Shaping a minibinder against a SnoaL-like protein

The target is a SnoaL-like domain-containing protein from Pseudomonadota, and the sequence shown may be one domain of it. Its site combines a helical stretch, a neighboring strand and nearby loops.

Target sequence: MTDPQIWRLVEQQAIERMMFEYSYYLDMNDPQNMAALFVDDCEVSYAPNFGAVGIEAYRQTLDGIGTFFKGTSHHNSNIVVDFVSETEADVRSIVLAVHRYTKERPDGILYGQYFDRVVKVEGKWKFKRRELRTTMTTDYHVKASNPIGRLE

The starting minibinder has 63 residues: SRRFGLTEDERDDLLFIIISAEPAITSELYRIKKSGKPASPKEVKRLKSILAKLKELKEELYQ

Backbone model:
């Protein structure tokens, strides 16, 4: 890779892959692989009073996913990558998260934005910082439908 | 056991409080370590003791 424009395209795809892996691991409730996407001195913020500084604290936040959700579906889109250097980038994106709760309540939908700093370490992009800002949340109810299935 | 008489909702509320508090305390310990400032040994010991107790309570509530 010698062309700067080609380099940028390749690195943006690598960053996007990491962001999609985050959504995949989160929905699979896979805290070990989620933590592997973050550097040791990471910072995360899910809400004004809920977050983590450092990888150990980040791992602890992941306990809540399996405790309070019986299922999730995270959809990350509108990804904008602004390179700060060859090894650092600011990333903005949109997230839509479907939440199915362990409690008996309607499914939830979170609409939000991620504000990320990512760094390249030993050839791999990782999150240095991830801030979730929530636009809104709504209750979601499955509408009645004709189910698709096989005869018999 | 019915030591506290917790409802299912109360147990879930306590779990949420613990799961929220653990990373906050661990984050504070991390900031102290990385700040380069002398830390009060008594304060660090207290925070670590609270974390250990929260872990024990969390494990009990998951049963």
């Amino acid at each position: 890779m010698t062309d700067p424009q080609i380099w940028r395209l390749v690195e943006q795809q690598a960053i996007e892959r990491m962001m999609f892996e985050y959504s995949y691991y989160l929905d699979m409730n896979d805290p070990q692989n989620m933590a592997a996407l973050f550097v040791d001195d990471c910072e995360v913020s899910y809400a004004p009073n809920f977050g983590a500084v450092g990888i150990e604290a980040y791992r602890q936040t992941l306990d809540g996913i399996g405790t309070f959700f019986k299922g999730t579906s995270h959809h990350n889109s509108n990804i904008v990558v602004d390179f700060v250097s060859e090894t650092e980038a600011d990333v903005r994106s949109i997230v839509l998260a479907v939440h199915r709760y362990t409690k008996e309540r309607p499914d939830g939908i979170l609409y939000g934005q991620y504000f990320d700093r990512v760094v390249k370490v030993e050839g791999k992009w990782k999150f240095k910082r991830r801030e979730l800002r929530t636009t809104m949340t709504t209750d979601y109810h499955v509408k009645a439908s004709n189910p698709i299935g096989r005869l018999e | 056991s019915r030591r506290f008489g917790l409802t299912e909702d109360e147990r879930d509320d306590l779990l949420f409080i613990i799961i929220s508090a653990e990373p906050a305390i661990t984050s504070e310990l991390y900031r102290i370590k990385k700040s380069g400032k002398p830390a009060s040994p008594k304060e660090v010991k207290r925070l670590k003791s609270i974390l250990a107790k929260l872990k024990e309570l969390k494990e009990e509530l998951y049963q």

All structures here are computed, and every change in binding is a prediction rather than a measurement.

The binder's first helix runs across the site, from target K103 and F68 at one end to target V53 and D41 at the other. Its second helix reaches target D63 and T67. Each candidate is made from, and compared with, the best design so far, called the parent.

The first candidate carries S to T at position 27 and Y to Q at position 30, both in the first helix, and shows a large predicted loss of affinity. In the parent, binder S27 hydrogen bonds to the backbone of target V53, while binder Y30 rests on target D41, V53 and G54. The mutant cannot be placed reliably. Crowding by the added methyl and loss of the ring are both possible causes.

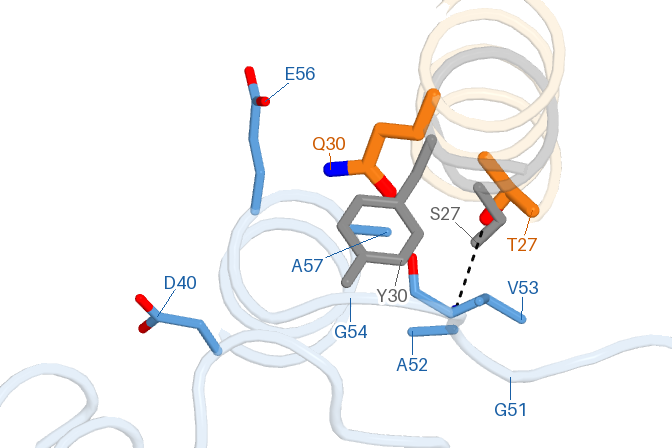
S to T at position 27 and Y to Q at position 30 near target V53 and G54, with old side chains gray, new ones orange and target residues blue. In every panel, a dashed line is a polar contact in that particular model; a bond that most other predictions lack is treated as absent in the text.

With S to W at position 27 and Y to N at position 30, the target is expected to be engaged far worse. No dependable pose emerges. Tryptophan may not fit where serine approaches the target strand, and asparagine offers less packing surface than tyrosine.

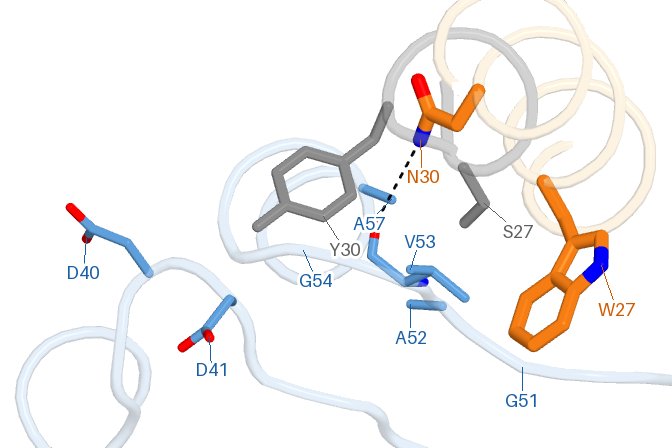
S to W at position 27 and Y to N at position 30 near target D41, V53 and G54.

The mutant with D to Q at position 13 and Y to H at position 30 is predicted to bind less avidly. Binder H30 keeps tyrosine's neighbors and adds a hydrogen bond to target D41, while binder Q13 loses a faint contact with target K103. These contacts do not readily explain the decline.

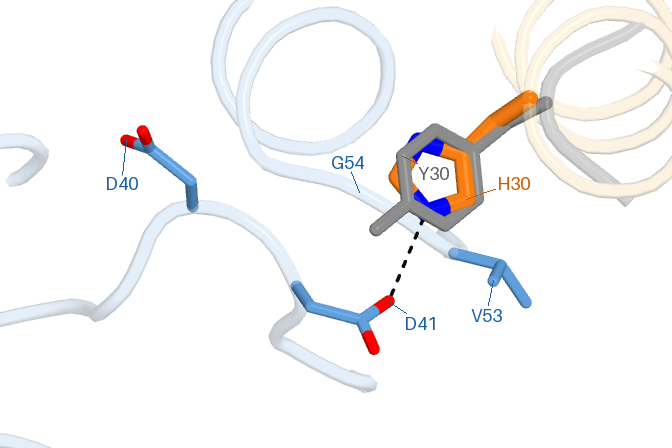
Y to H at position 30 beside target D41, V53 and G54.

Taken together, S to A at position 20 and E to D at position 22 are a computed loss for binding. In the middle of the first helix, alanine settles against target F50, which serine only grazes. Aspartate meets target Q60, whereas glutamate lies near the like charge of target D63. Neither change looks harmful, so the cause is unclear.

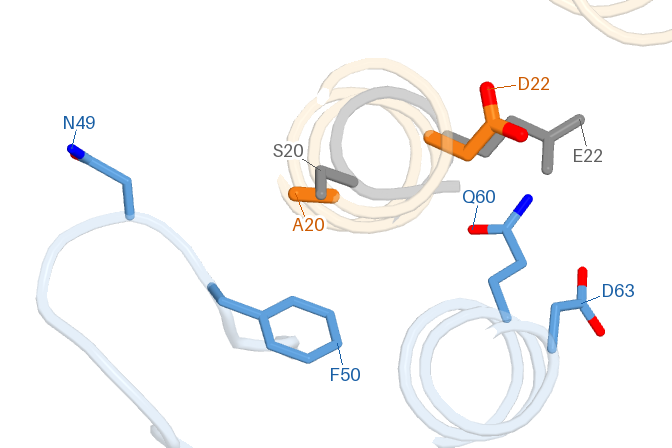
S to A at position 20 and E to D at position 22 with target F50, Q60 and D63.

The pairing of D to H at position 12 with Y to R at position 62 improves predicted binding. Binder H12 lies against target K103, which aspartate hardly reaches. On the second helix, binder R62 retains a hydrogen bond to target T67 and adds a salt bridge and a backbone hydrogen bond to target D63. These gains may outweigh the lost bridge between binder D9 and target K103. Both mutations pass into the new parent.

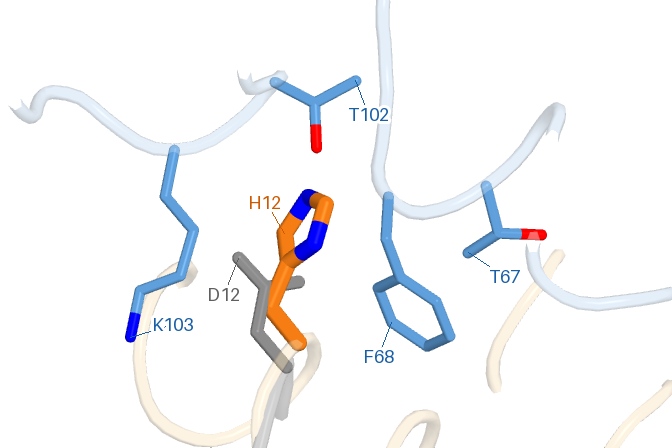
D to H at position 12 near target F68, T102 and K103.

Compared with this parent, the binder carrying P to F at position 23 shows a large loss of modelled affinity. The first-helix proline nestles among target A57, Q60 and T61. The mutant has no trustworthy pose, probably because a phenyl ring is too large for so close an approach.

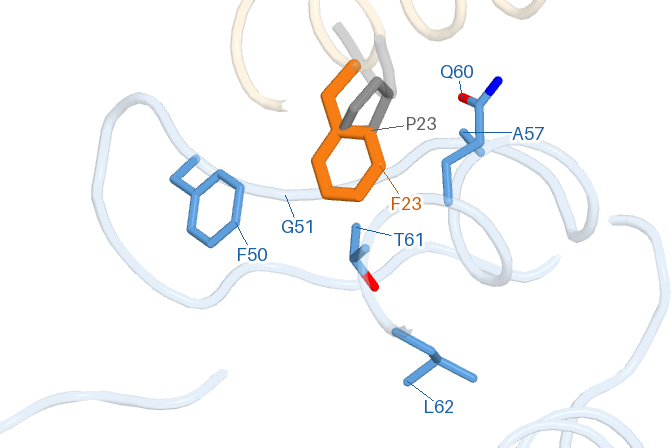
P to F at position 23, overlaid on the parent's pose, with target A57, Q60 and T61.

With P to E at position 41 and R to K at position 62, the target is predicted to be engaged about as well as before. Position 41 makes no lasting target contact in either form. Lysine only brushes target D63 and T67, which suggests that arginine's bonds are less important than they appear. The parent is retained.

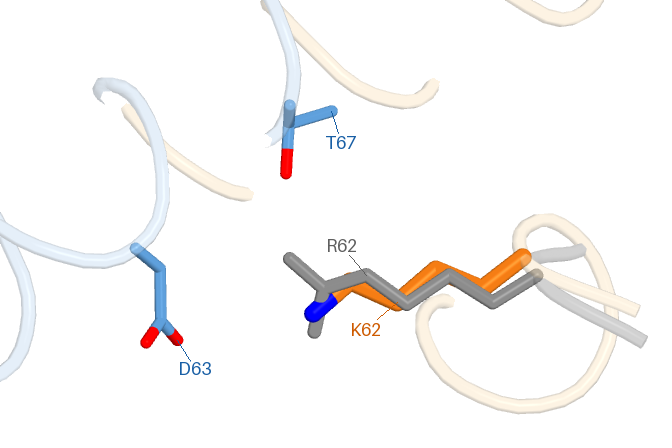
R to K at position 62 beside target D63 and T67.

The mutant with I to D at position 19 and K to E at position 58 is expected to bind far less avidly. In the parent, binder I19 covers target D63, G64, T67 and F68, and binder K58 reaches from the second helix to form a salt bridge with target D63. No reliable complex emerges, plausibly because both new carboxylates would face that acidic residue.

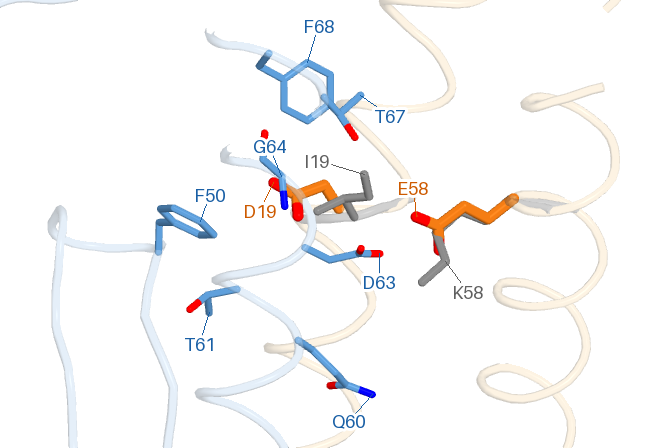
I to D at position 19 and K to E at position 58, overlaid on the parent's pose, with target D63, G64 and F68.

Together, I to Y at position 19 and L to V at position 51 are a predicted gain for binding. Tyrosine covers the same target residues as isoleucine, and its flat ring may suit the surface over target G64, which has no side chain. Binder position 51, in the second helix, still only grazes target Q60, and binder E22 no longer sits close to target D63. The credit cannot be divided, and both mutations are carried forward.

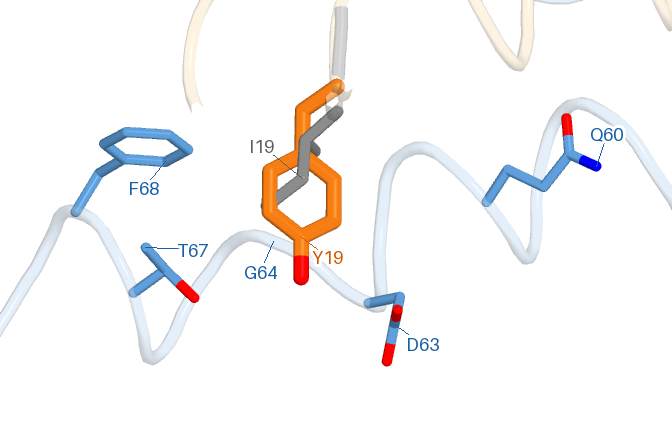
I to Y at position 19 with target D63, G64, T67 and F68.

The single mutation L to V at position 15 impairs computed binding. Both first-helix side chains merely skim target T67 and F68, so the contacts leave this loss unexplained.

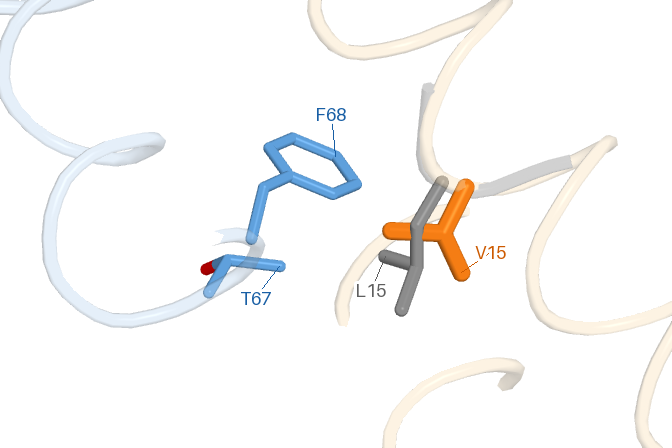
L to V at position 15 near target T67 and F68.

Relative to the parent, the binder carrying H to M at position 12 and Y to E at position 30 shows essentially no change in predicted affinity. Methionine gives up a hydrogen bond to target T102 and contact with target K103, and lies against target T67, F68 and T102. Of tyrosine's partners, glutamate keeps only target V53. The mutations may each be harmless or may offset one another, and neither is kept.

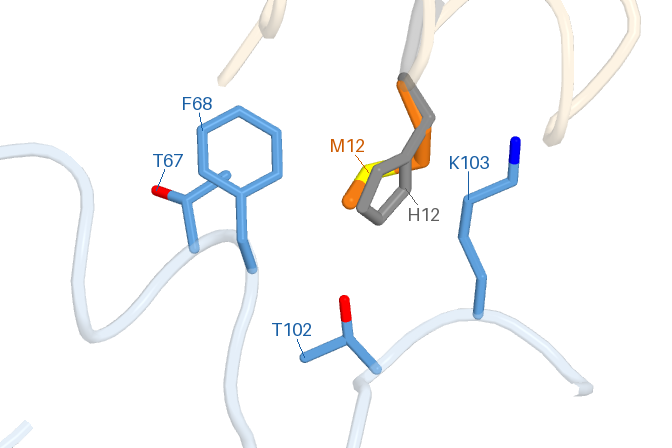
H to M at position 12 with target T67, F68, T102 and K103.

With S to I at position 20, the target is predicted to be engaged better. Serine scarcely reaches target F50, whereas isoleucine packs against it, and the gain probably comes from burying hydrocarbon against the aromatic ring. Alanine also reaches this ring in an earlier candidate, but it is smaller and comes with a second mutation. Binder I20 joins the parent.

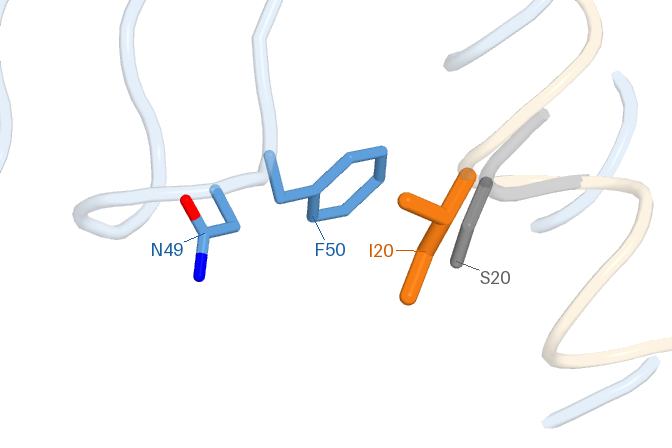
S to I at position 20 beside target N49 and F50.

The mutant with Y to R at position 19 and Y to I at position 30 is expected to bind far less avidly. It removes the rings that cover target G64 and F68 at one patch and target V53 and G54 at another. Lost packing is a reasonable guess, but without a credible pose neither mutation can be singled out.

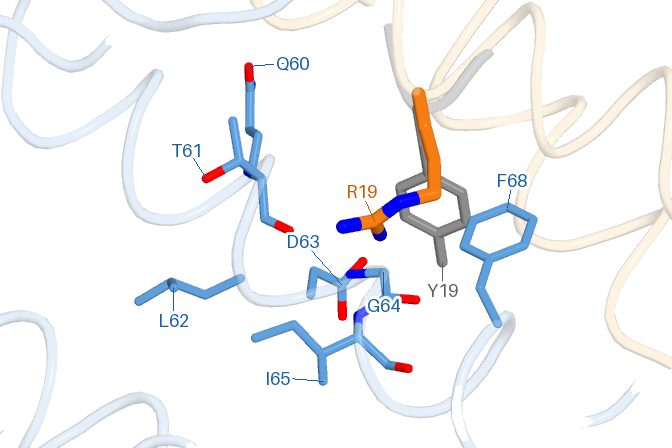
Y to R at position 19, overlaid on the parent's pose, with target D63, G64 and F68.

On its own, K to R at position 58 is a modelled loss for binding. Lysine's salt bridge to target D63 disappears, and arginine finds no steady partner. Binder Y19 also leaves target T67, while binder L15 gains target F68. Since the charge is unchanged, side-chain geometry seems to matter here.

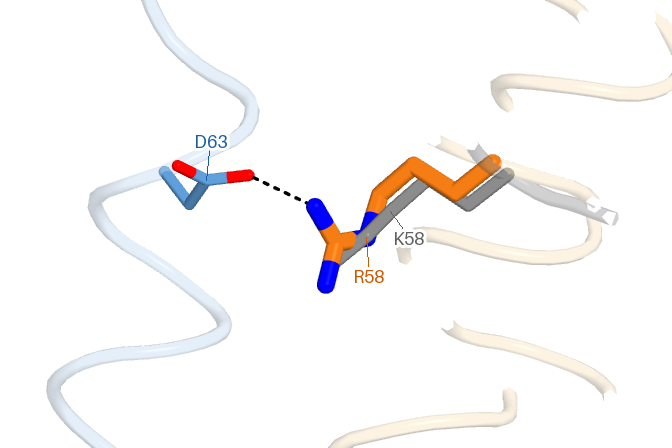
K to R at position 58 with target D63.

Changing E to L at position 22 leaves predicted binding about where it is. Either side chain leans on target Q60. A hydrogen bond appears between binder Y19 and target D63, as does a salt bridge between binder K55 and target E56, but they bring no clear benefit and the parent stays.

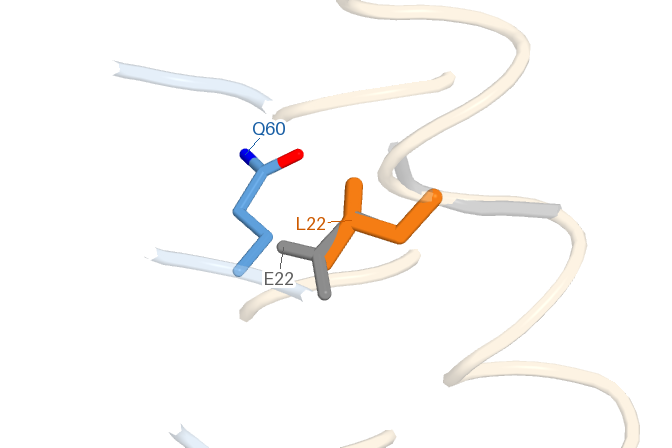
E to L at position 22 beside target Q60.

In comparison to the parent, the binder carrying H to Y at position 12 and R to W at position 31 shows a loss of computed affinity. Tyrosine keeps histidine's contacts with target F68 and K103, but tryptophan largely loses arginine's packing against target V53. That may outweigh new contacts from binder L15 to target F68 and from binder Y19 to target D63.

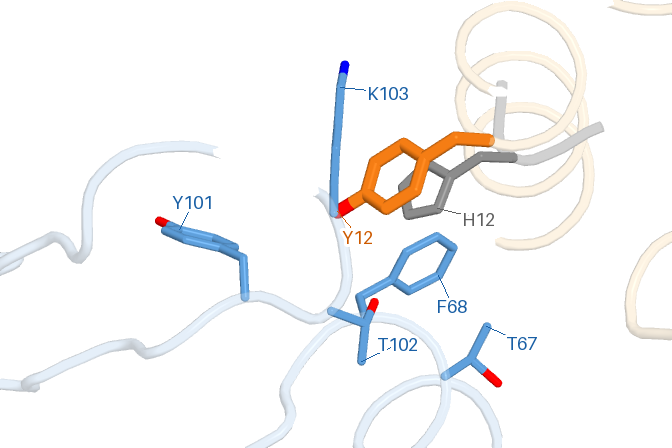
H to Y at position 12 near target F68 and K103.

With L to D at position 15 and E to L at position 22, the target is expected to be engaged worse. Leucine at position 15 touches target T67, while aspartate meets target F68 and brings a like charge near target D63. Binder L22 hardly reaches target Q60, and binder Y19 shifts from target D63 and T67 toward target F50 and T61. Because the position 22 mutation alone is about neutral, the aspartate is the likelier cause.

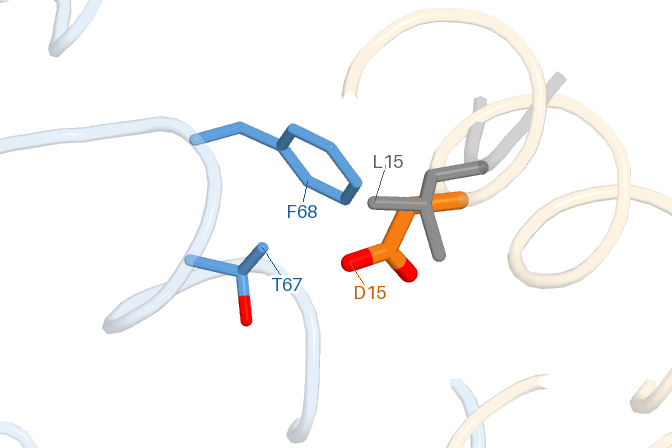
L to D at position 15 with target T67 and F68.

The mutant with S to F at position 27 and K to Y at position 58 is predicted to bind far less avidly. Its placement is uncertain, but phenylalanine cannot reproduce serine's hydrogen bond to target V53, nor tyrosine the salt bridge to target D63. Either loss could contribute.

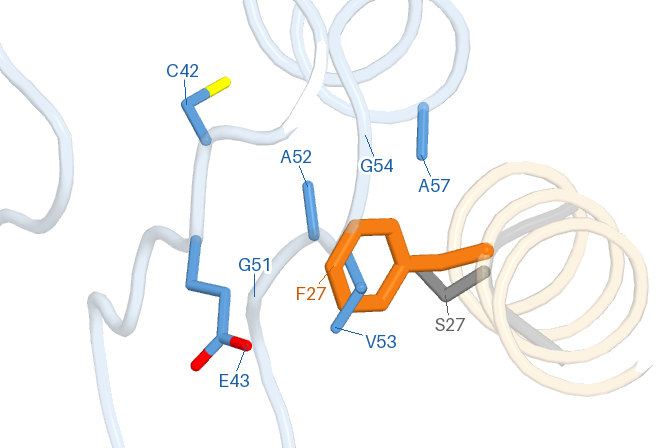
S to F at position 27, overlaid on the parent's pose, with target A52, V53 and G54.

By itself, Y to L at position 19 is about neutral for modelled binding. Leucine keeps target G64 and F68 and exchanges target D63 and T67 for F50 and T61. An aliphatic side chain can apparently serve as well as a ring, and the parent keeps its tyrosine.

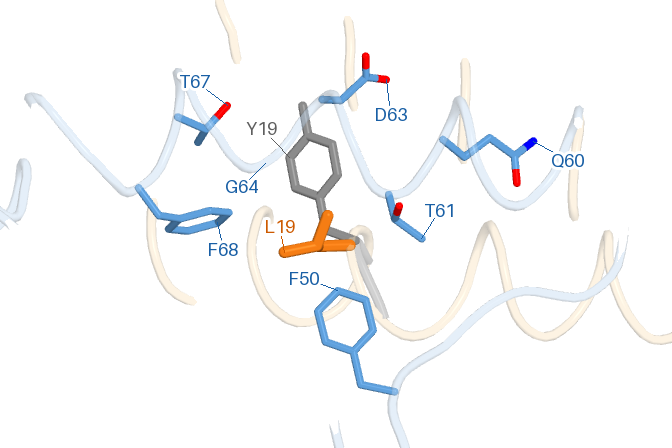
Y to L at position 19 with target F50, T61, G64 and F68.

The best design therefore carries D to H at position 12, I to Y at position 19, S to I at position 20, L to V at position 51 and Y to R at position 62. Its interface is modelled with confidence, and it is predicted to bind far better than the starting design.

Final sequence: SRRFGLTEDERHDLLFIIYIAEPAITSELYRIKKSGKPASPKEVKRLKSIVAKLKELKEELRQ

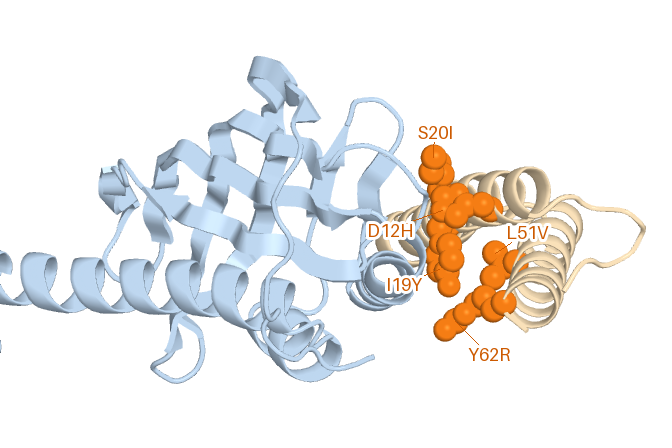
The whole final complex, with the target pale blue, the binder pale orange and the side chains that differ from the start as orange spheres.

For this target, the predictions favor a first helix with a hydrophobic face: binder F16 against target F68, tyrosine or leucine at position 19 over target G64 and F68, and isoleucine at position 20 on target F50. Leucine is preferred to valine or aspartate at position 15. Farther along, they favor compact residues, with binder P23 and T26 against target A57 and Q60, and binder S27 bonded to the backbone of target V53. Binder Y30 and R31 cover that end of the site, and binder H12 meets target F68 and K103 at the other. On the second helix, they favor positive charge facing target D63, specifically lysine at position 58 and either arginine or lysine at position 62.

The predictions argue against a bulky ring at position 23. They also disfavor enlarging position 27 or putting a charge at position 19, although that evidence comes only from paired mutations.